Designing an antibody Fv against a DUF5615 protein

The target is a DUF5615 domain-containing protein from Acidobacteriota, or possibly one domain of it: MRFLLDENFPLGLIRALQSDGLAADHIITLGWRGASDKRIRERLQDAQIVFFTQDDDFLFGETVAAVVVLSRVRQSRTLKERIEIWRKAGRDLAQTSGVERLFELTDEGVLLPWQDAPSRS

The starting antibody has these heavy and light variable domains: VH: EVQLVESGGGLVQPGGSLRLSCAASGFTLRNSGMHWVRQAPGKGLEWVAYIRALGGITSYADSVKGRFTISADTSKNTAYLQMNSLRAEDTAVYYCARQSVYSKIGNGITISLSMDYWGQGTLVTVSS VL: DIQMTQSPSSLSASVGDRVTITCRASQSIKRGLAWYQQKPGKAPKLLIYSADKLQSGVPSRFSGSRSGTDFTLTISSLQPEDFATYYCQQQGLRSSTFGQGTKVEIK

A model of the two together, with the target as the first chain:
Amino acid sequence: MRFLLDENFPLGLIRALQSDGLAADHIITLGWRGASDKRIRERLQDAQIVFFTQDDDFLFGETVAAVVVLSRVRQSRTLKERIEIWRKAGRDLAQTSGVERLFELTDEGVLLPWQDAPSRS
Amino acid sequence: EVQLVESGGGLVQPGGSLRLSCAASGFTLRNSGMHWVRQAPGKGLEWVAYIRALGGITSYADSVKGRFTISADTSKNTAYLQMNSLRAEDTAVYYCARQSVYSKIGNGITISLSMDYWGQGTLVTVSS
Amino acid sequence: DIQMTQSPSSLSASVGDRVTITCRASQSIKRGLAWYQQKPGKAPKLLIYSADKLQSGVPSRFSGSRSGTDFTLTISSLQPEDFATYYCQQQGLRSSTFGQGTKVEIK
Repeated sequence: MRFLLDENFPLGLIRALQSDGLAADHIITLGWRGASDKRIRERLQDAQIVFFTQDDDFLFGETVAAVVVLSRVRQSRTLKERIEIWRKAGRDLAQTSGVERLFELTDEGVLLPWQDAPSRS
Repeated sequence: EVQLVESGGGLVQPGGSLRLSCAASGFTLRNSGMHWVRQAPGKGLEWVAYIRALGGITSYADSVKGRFTISADTSKNTAYLQMNSLRAEDTAVYYCARQSVYSKIGNGITISLSMDYWGQGTLVTVSS
Repeated sequence: DIQMTQSPSSLSASVGDRVTITCRASQSIKRGLAWYQQKPGKAPKLLIYSADKLQSGVPSRFSGSRSGTDFTLTISSLQPEDFATYYCQQQGLRSSTFGQGTKVEIK
């Protein structure tokens, strides 16, 4: 499991996740600042990736193998508060069995899994 | 099979109140989002409200904020729209619609955020 | 606030015609647009999601496309069952905006 942080996340979150023993990369530190959605999507074909993003519309209609976390943590929170919320989410995700593929992270720090479309079992 | 059945529509005077129900089957409402969409006679579709039952997250169109409340009872697999301070311009057929978030494709997912299943609608008439 | 401007408001066409309906977003919504068909007295039916993806069970004569903030629904060869009103919708996580609709009538 390796976290990938979209470019709008603070760089300090990398170190915070790493201090919890979690592997993490950031779009900016990979040199992908302003990279096309295509390059990011190619990386998201790795099922070992957990992608943190606030921009859900760039994923419309595309197939991704990574776990996606749609963060709704308010920018009005302090940097310290936001980092702690995301850091806890990272720890919680690292301890799951990994059956869910899409999560919404609320401003209160709750990971809400999304139900897929109904399918026959 | 996914089904949505609205009920609770009727005739009500201006300033009155009405509660609509949307009974869901074929999926678990707790794990889903639900929209209310209305259509005035001879007019187009207007989004009204949304609830994500897990987490109790709601949002409303500006035209109904403060007057309408969306809720869900997950034990009954049912969503509700409480409509207060009704006005003539609230006269419409009210639909509930399920939010489709993603489909599983092979080892991946495809995100959509569309309204894939709709109820039949229930008519609300606000008239004196 | 995103507004969706749909055109035309109505059109007349014959069976077999190629029909094109357009929808313009007031700002970028990337690919976040859906198309619905509604027949009189019935609920809307999803046709196209994410600008150009065909919903399961929808005939292949329906297609969608995007150019910037301009979106197009195309019916390649109109069938008798396609006479209906069509709506575009801005796809949002917790909200939505519909276009005003396009009524497709028999000529």

Residues are numbered sequentially along each chain, and those marked heavy or light belong to the antibody. All structures and binding outcomes here are computational predictions, not experimental measurements.

The site combines a hydrophobic patch, around target Leu59, Phe60, Leu102 and Trp114, with charged side chains and exposed loop backbone. The long heavy CDR3 reaches across it, from target Val64 to Ala117. Heavy Arg52 forms a salt bridge with target Glu104, while the light chain approaches target Phe60. Each step modifies the template, meaning the best design so far.

We begin with lysine in place of heavy Arg52, threonine in place of heavy Ile57 and valine in place of heavy Ile109. The calculation disfavors the set, and the template stays. Arg52 supplies both its salt bridge and hydrogen bonds to the backbone of target Leu112 and Pro113, a network that lysine may struggle to reproduce. The variant cannot be placed reliably, however, so its contacts are unknown.

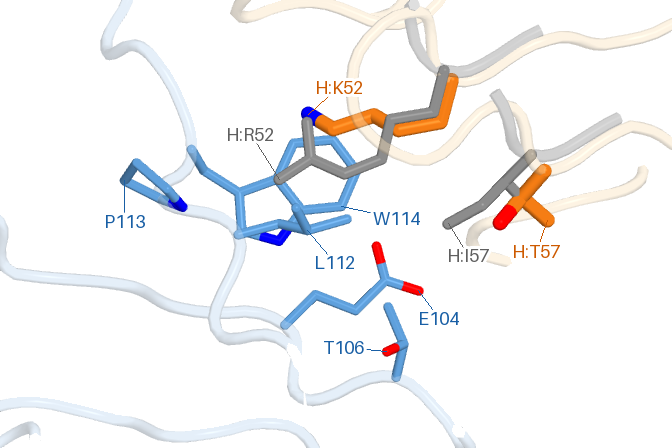
Heavy Arg52 to lysine and Ile57 to threonine, overlaid on the template pose near target Glu104 and Leu112, with old side chains gray, new ones orange and target residues blue. The close-ups each come from a single predicted structure, whose polar contacts are dashed; the discussion ignores those that don't recur across predictions.

Next come threonine in place of heavy Ser100, leucine in place of heavy Lys104 and phenylalanine in place of heavy Ile111. These are predicted to strengthen binding and enter the template. Thr100 gains contact with target Ala117, and Leu104 rests against target Asp116, which lysine only grazed. Phe111 keeps target Leu59 but trades Phe60 and Leu102 for Phe58 and Val64. Better nonpolar packing plausibly explains the shared gain.

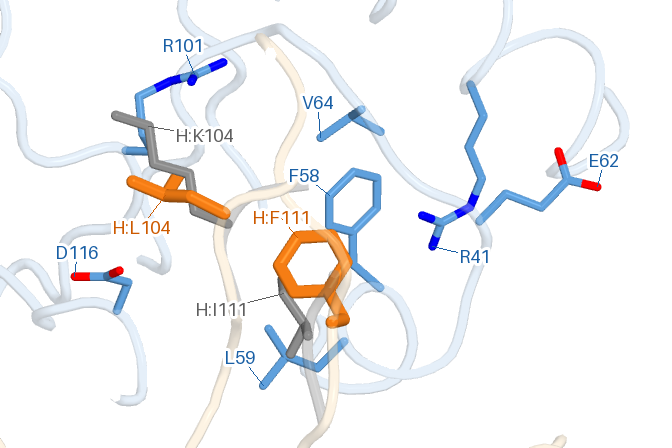
Heavy Ile111 to phenylalanine and Lys104 to leucine, with target Phe58, Leu59, Val64 and Asp116.

Threonine in place of heavy Arg52, aspartate in place of heavy Leu54 and valine in place of light Gly32 are strongly disfavored and discarded. No dependable pose emerges. We can only infer that threonine forfeits the salt bridge, and that aspartate is ill suited to target Leu112 and Pro113, the nonpolar surface that leucine covers.

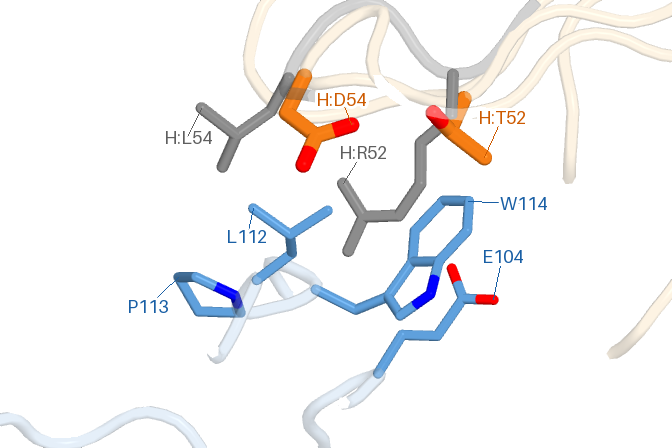
Heavy Arg52 to threonine and Leu54 to aspartate, overlaid on the template pose near target Glu104, Leu112 and Pro113.

The next step puts phenylalanine in place of heavy Tyr50, arginine in place of light Gly92 and tyrosine in place of light Arg94. It is predicted to be helpful, and all three carry forward. Light Arg94 paired with target Glu104 but also lay near the positive target Arg72. Tyrosine hydrogen bonds to Glu104 without that repulsion. The other two positions hardly engage the target, making this the likeliest explanation, though it is not tested alone.

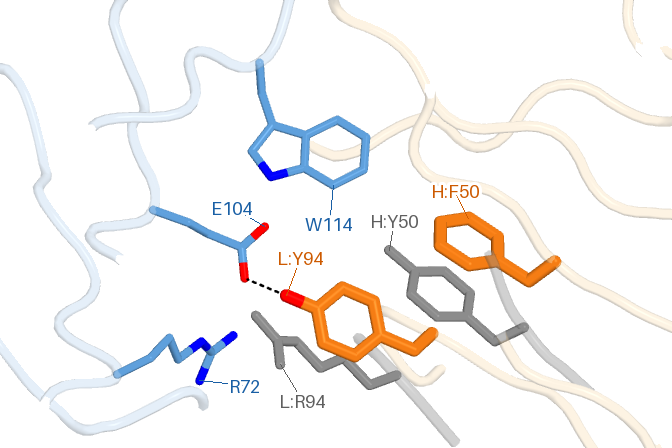
Light Arg94 to tyrosine and heavy Tyr50 to phenylalanine, with target Arg72, Glu104 and Trp114.

Lysine in place of heavy Gly108, on its own, is favored by the calculation and joins the template. Glycine only brushed the target loop from Thr63 to Ala65, whereas lysine reaches out to hydrogen bond with target Gln45. Heavy Leu104 and Thr110 also settle against target Arg101 and Thr63, respectively. The gain belongs to this mutation, probably through both its new bond and its better seated neighbors.

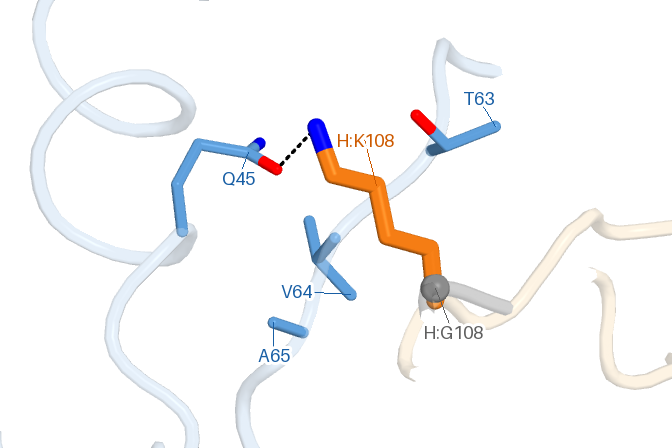
Heavy Gly108 to lysine, with target Gln45, Thr63, Val64 and Ala65.

Now consider glutamine in place of heavy Tyr102, with tryptophan in place of both heavy Phe111 and heavy Leu113. Predicted binding weakens greatly, so the template stands. Tyr102 lies against target Arg101, Leu102 and the stretch from Trp114 to Asp116, and hydrogen bonds to the backbone there and at Ala117. Glutamine retains only contact with Asp116, and heavy Thr100 and Leu104 lose their hold too. Both tryptophans find hydrophobic partners, apparently without making up the loss.

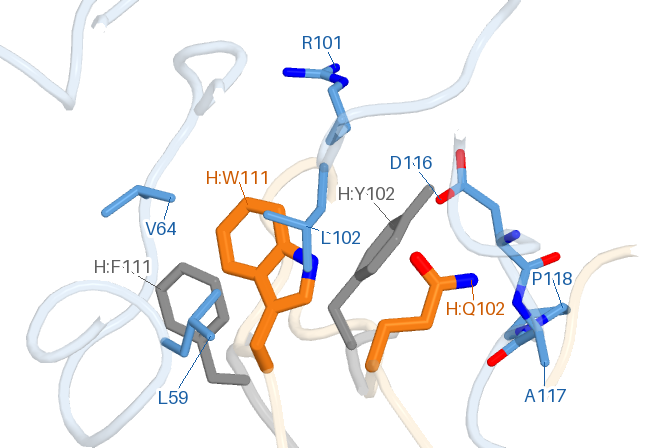
Heavy Tyr102 to glutamine and Phe111 to tryptophan, with target Leu59, Val64, Arg101, Leu102 and Asp116.

Methionine in place of heavy Thr100, aspartate in place of heavy Leu104 and tyrosine in place of light Lys30 are predicted to be very harmful and are dropped. The variant's position is uncertain. Aspartate could repel target Asp116, and tyrosine removes a positive charge beside target Asp57, but both explanations are conjecture.

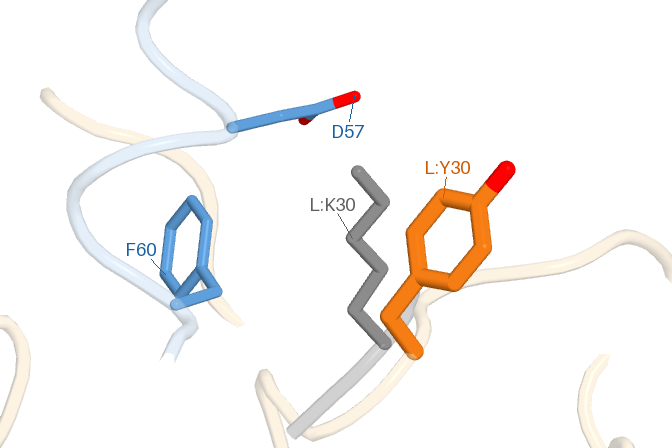
Light Lys30 to tyrosine, overlaid on the template pose near target Asp57 and Phe60.

Arginine in place of heavy Tyr102, with nothing else changed, is predicted to weaken binding and is not kept. It gains a salt bridge with target Asp116 and preserves the backbone bond to Ala117. Yet it loses target Trp114 and Gln115 and brings positive charge near target Arg101, from which heavy Leu104 and Asn107 disengage. A new salt bridge seems a poor exchange for a well fitted aromatic ring.

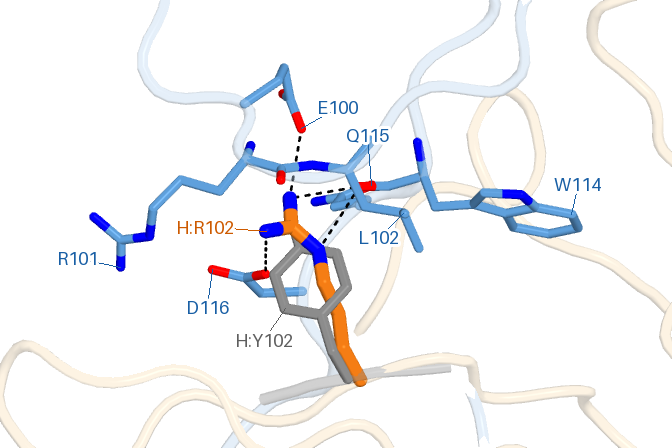
Heavy Tyr102 to arginine, with target Arg101, Leu102, Trp114, Gln115 and Asp116.

Glutamine in place of heavy Leu54, aspartate in place of heavy Asn107 and phenylalanine in place of heavy Leu113 are together predicted to be harmless. With no advantage, they are not adopted. Gln54 keeps target Leu112 but loses Pro113, and Asp107 gives up a backbone hydrogen bond with target Arg101. Meanwhile Phe113 adds target Leu59 to its contact with Phe60, so gains and losses may cancel.

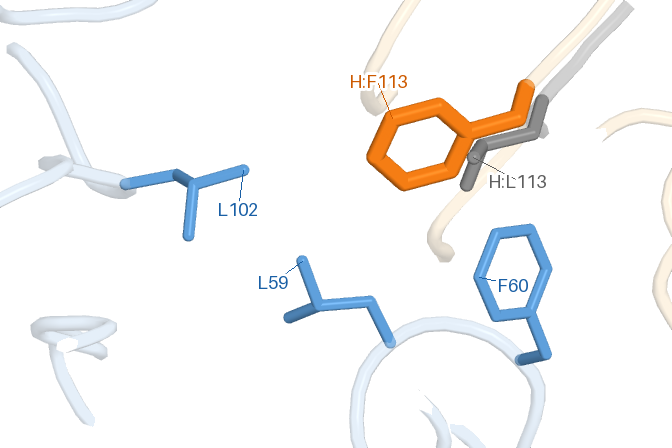
Heavy Leu113 to phenylalanine, with target Leu59, Phe60 and Leu102.

With leucine in place of both heavy Tyr102 and heavy Ile109, and tryptophan in place of heavy Leu113, the design is strongly disfavored and set aside. The pose moves. Heavy Leu102 touches only target Asp116, suggesting that hydrophobicity alone cannot replace tyrosine. Leu109 loses isoleucine's packing and backbone bond with target Val64. Trp113 reaches more of the target, but it has now appeared in two poor variants and may share the blame.

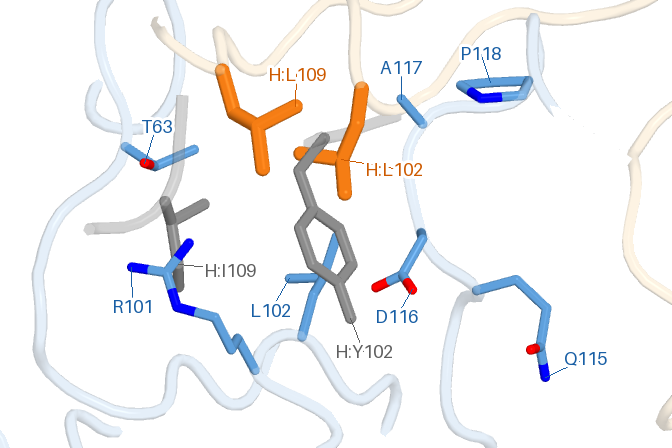
Heavy Tyr102 and Ile109 each to leucine, with target Thr63, Arg101, Leu102 and Asp116.

Valine in place of heavy Phe111, proline in place of light Ser56 and threonine in place of light Leu93 are predicted to weaken binding sharply, leaving the template unchanged. Val111 exchanges target Phe58 and Val64 for Phe60 and a backbone bond with Gly61. Thr93 loses leucine's contacts with target Leu59 and Trp114, while Pro56 makes no lasting contact. Shrinking two hydrophobic side chains probably underfills the interface, consistent with an accompanying shift in pose.

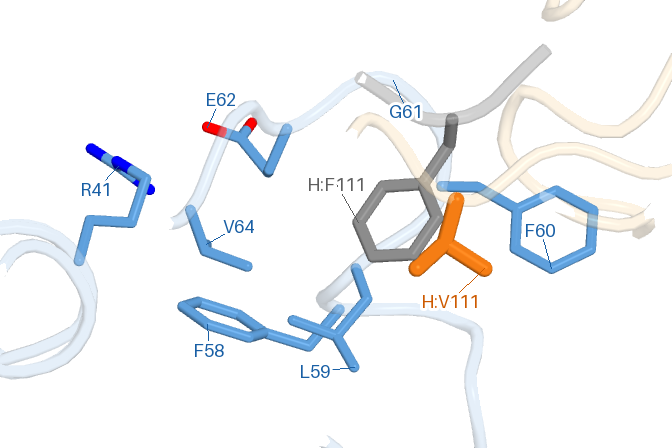
Heavy Phe111 to valine, with target Phe58, Leu59, Phe60, Gly61 and Val64.

Another step puts proline in place of both heavy Thr100 and heavy Ser103, and glutamate in place of heavy Asp116. The calculation strongly disfavors it, and it is dropped. The original residues make modest contacts around target Ala117, and there is no trustworthy new pose to compare. Proline restricts the backbone, so two of them might distort the loop that presents heavy Tyr102.

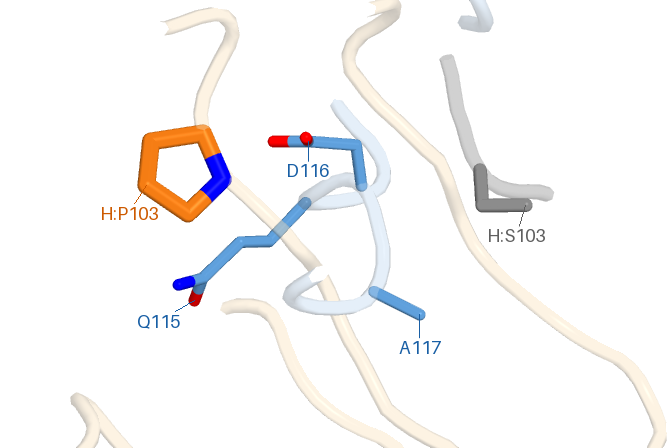
Heavy Ser103 to proline, overlaid on the template pose near target Gln115, Asp116 and Ala117.

Serine in place of heavy Thr28, tryptophan in place of heavy Leu54 and alanine in place of heavy Asn107 are predicted to be highly harmful and are not retained. Despite its size, Trp54 only skims target Pro113 and loses Leu112. Ala107 loses the bond to target Arg101, but so did aspartate in a variant predicted to be harmless. This points tentatively to poor fit at heavy position 54, since Thr28 had little contact to lose.

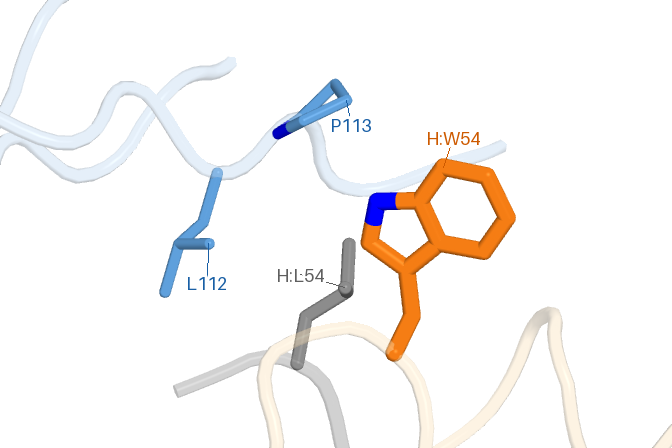
Heavy Leu54 to tryptophan, with target Leu112 and Pro113.

Isoleucine in place of heavy Thr100, lysine in place of heavy Thr110 and arginine in place of light Ser56 are favored and become part of the template. Ile100 keeps contact with target Ala117, Lys110 loosens on target Thr63, and Arg56 finds no steady partner, so their own contacts do not explain the gain. Elsewhere, heavy Val101 meets target Leu59, heavy Lys108 meets target Thr63, and light Lys53 takes over from light Arg31 in pairing with target Glu62. Some other contacts lapse, and the benefit may be indirect.

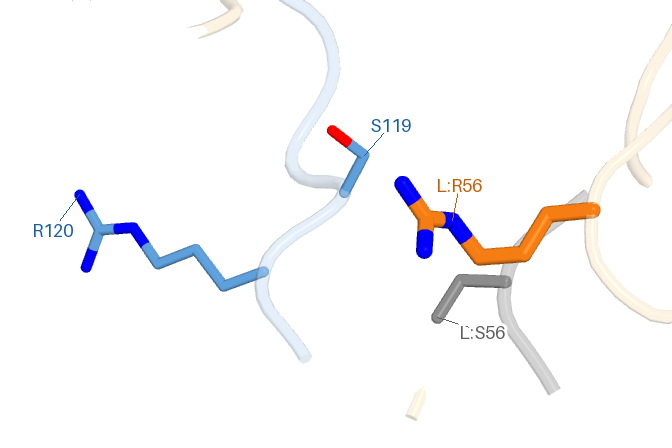
Light Ser56 to arginine, with target Ser119 and Arg120.

This template is the best design overall, with a confidently modelled interface and much stronger predicted binding than the start. It carries heavy Phe50, Ile100, Leu104, Lys108, Lys110 and Phe111, and light Arg56, Arg92 and Tyr94.

Its sequences are: VH: EVQLVESGGGLVQPGGSLRLSCAASGFTLRNSGMHWVRQAPGKGLEWVAFIRALGGITSYADSVKGRFTISADTSKNTAYLQMNSLRAEDTAVYYCARQIVYSLIGNKIKFSLSMDYWGQGTLVTVSS VL: DIQMTQSPSSLSASVGDRVTITCRASQSIKRGLAWYQQKPGKAPKLLIYSADKLQRGVPSRFSGSRSGTDFTLTISSLQPEDFATYYCQQQRLYSSTFGQGTKVEIK

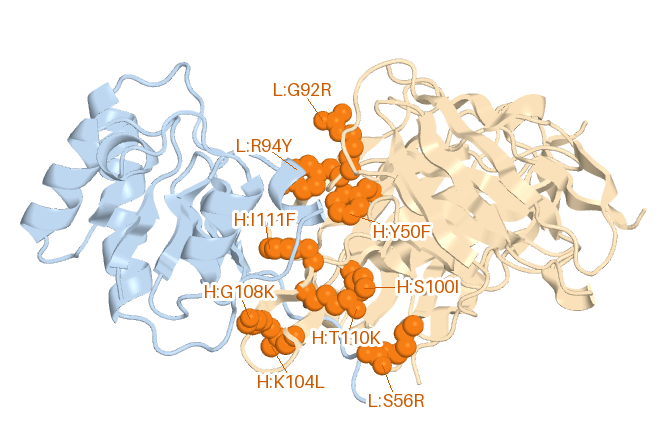
The final complex, with the target pale blue, the antibody pale orange and side chains that differ from the start as orange spheres.

For this target, the predictions favor tyrosine at heavy 102, combining broad packing with backbone hydrogen bonds, and lysine at heavy 108, reaching target Gln45. Only these two positions are tested singly. Grouped mutations support phenylalanine at heavy 111 and leucine at light 93 around target Leu59, isoleucine at heavy 109 against target Val64, and nonpolar side chains at heavy 100 and 104. Target Glu104 appears best served by heavy Arg52 and a neutral hydrogen bond donor at light 94. The calculations argue against shrinking the hydrophobic contacts, adding prolines to heavy CDR3, putting tryptophan at heavy 54 or 113, and placing positive charge at heavy 102 or light 94, where target arginines lie close by.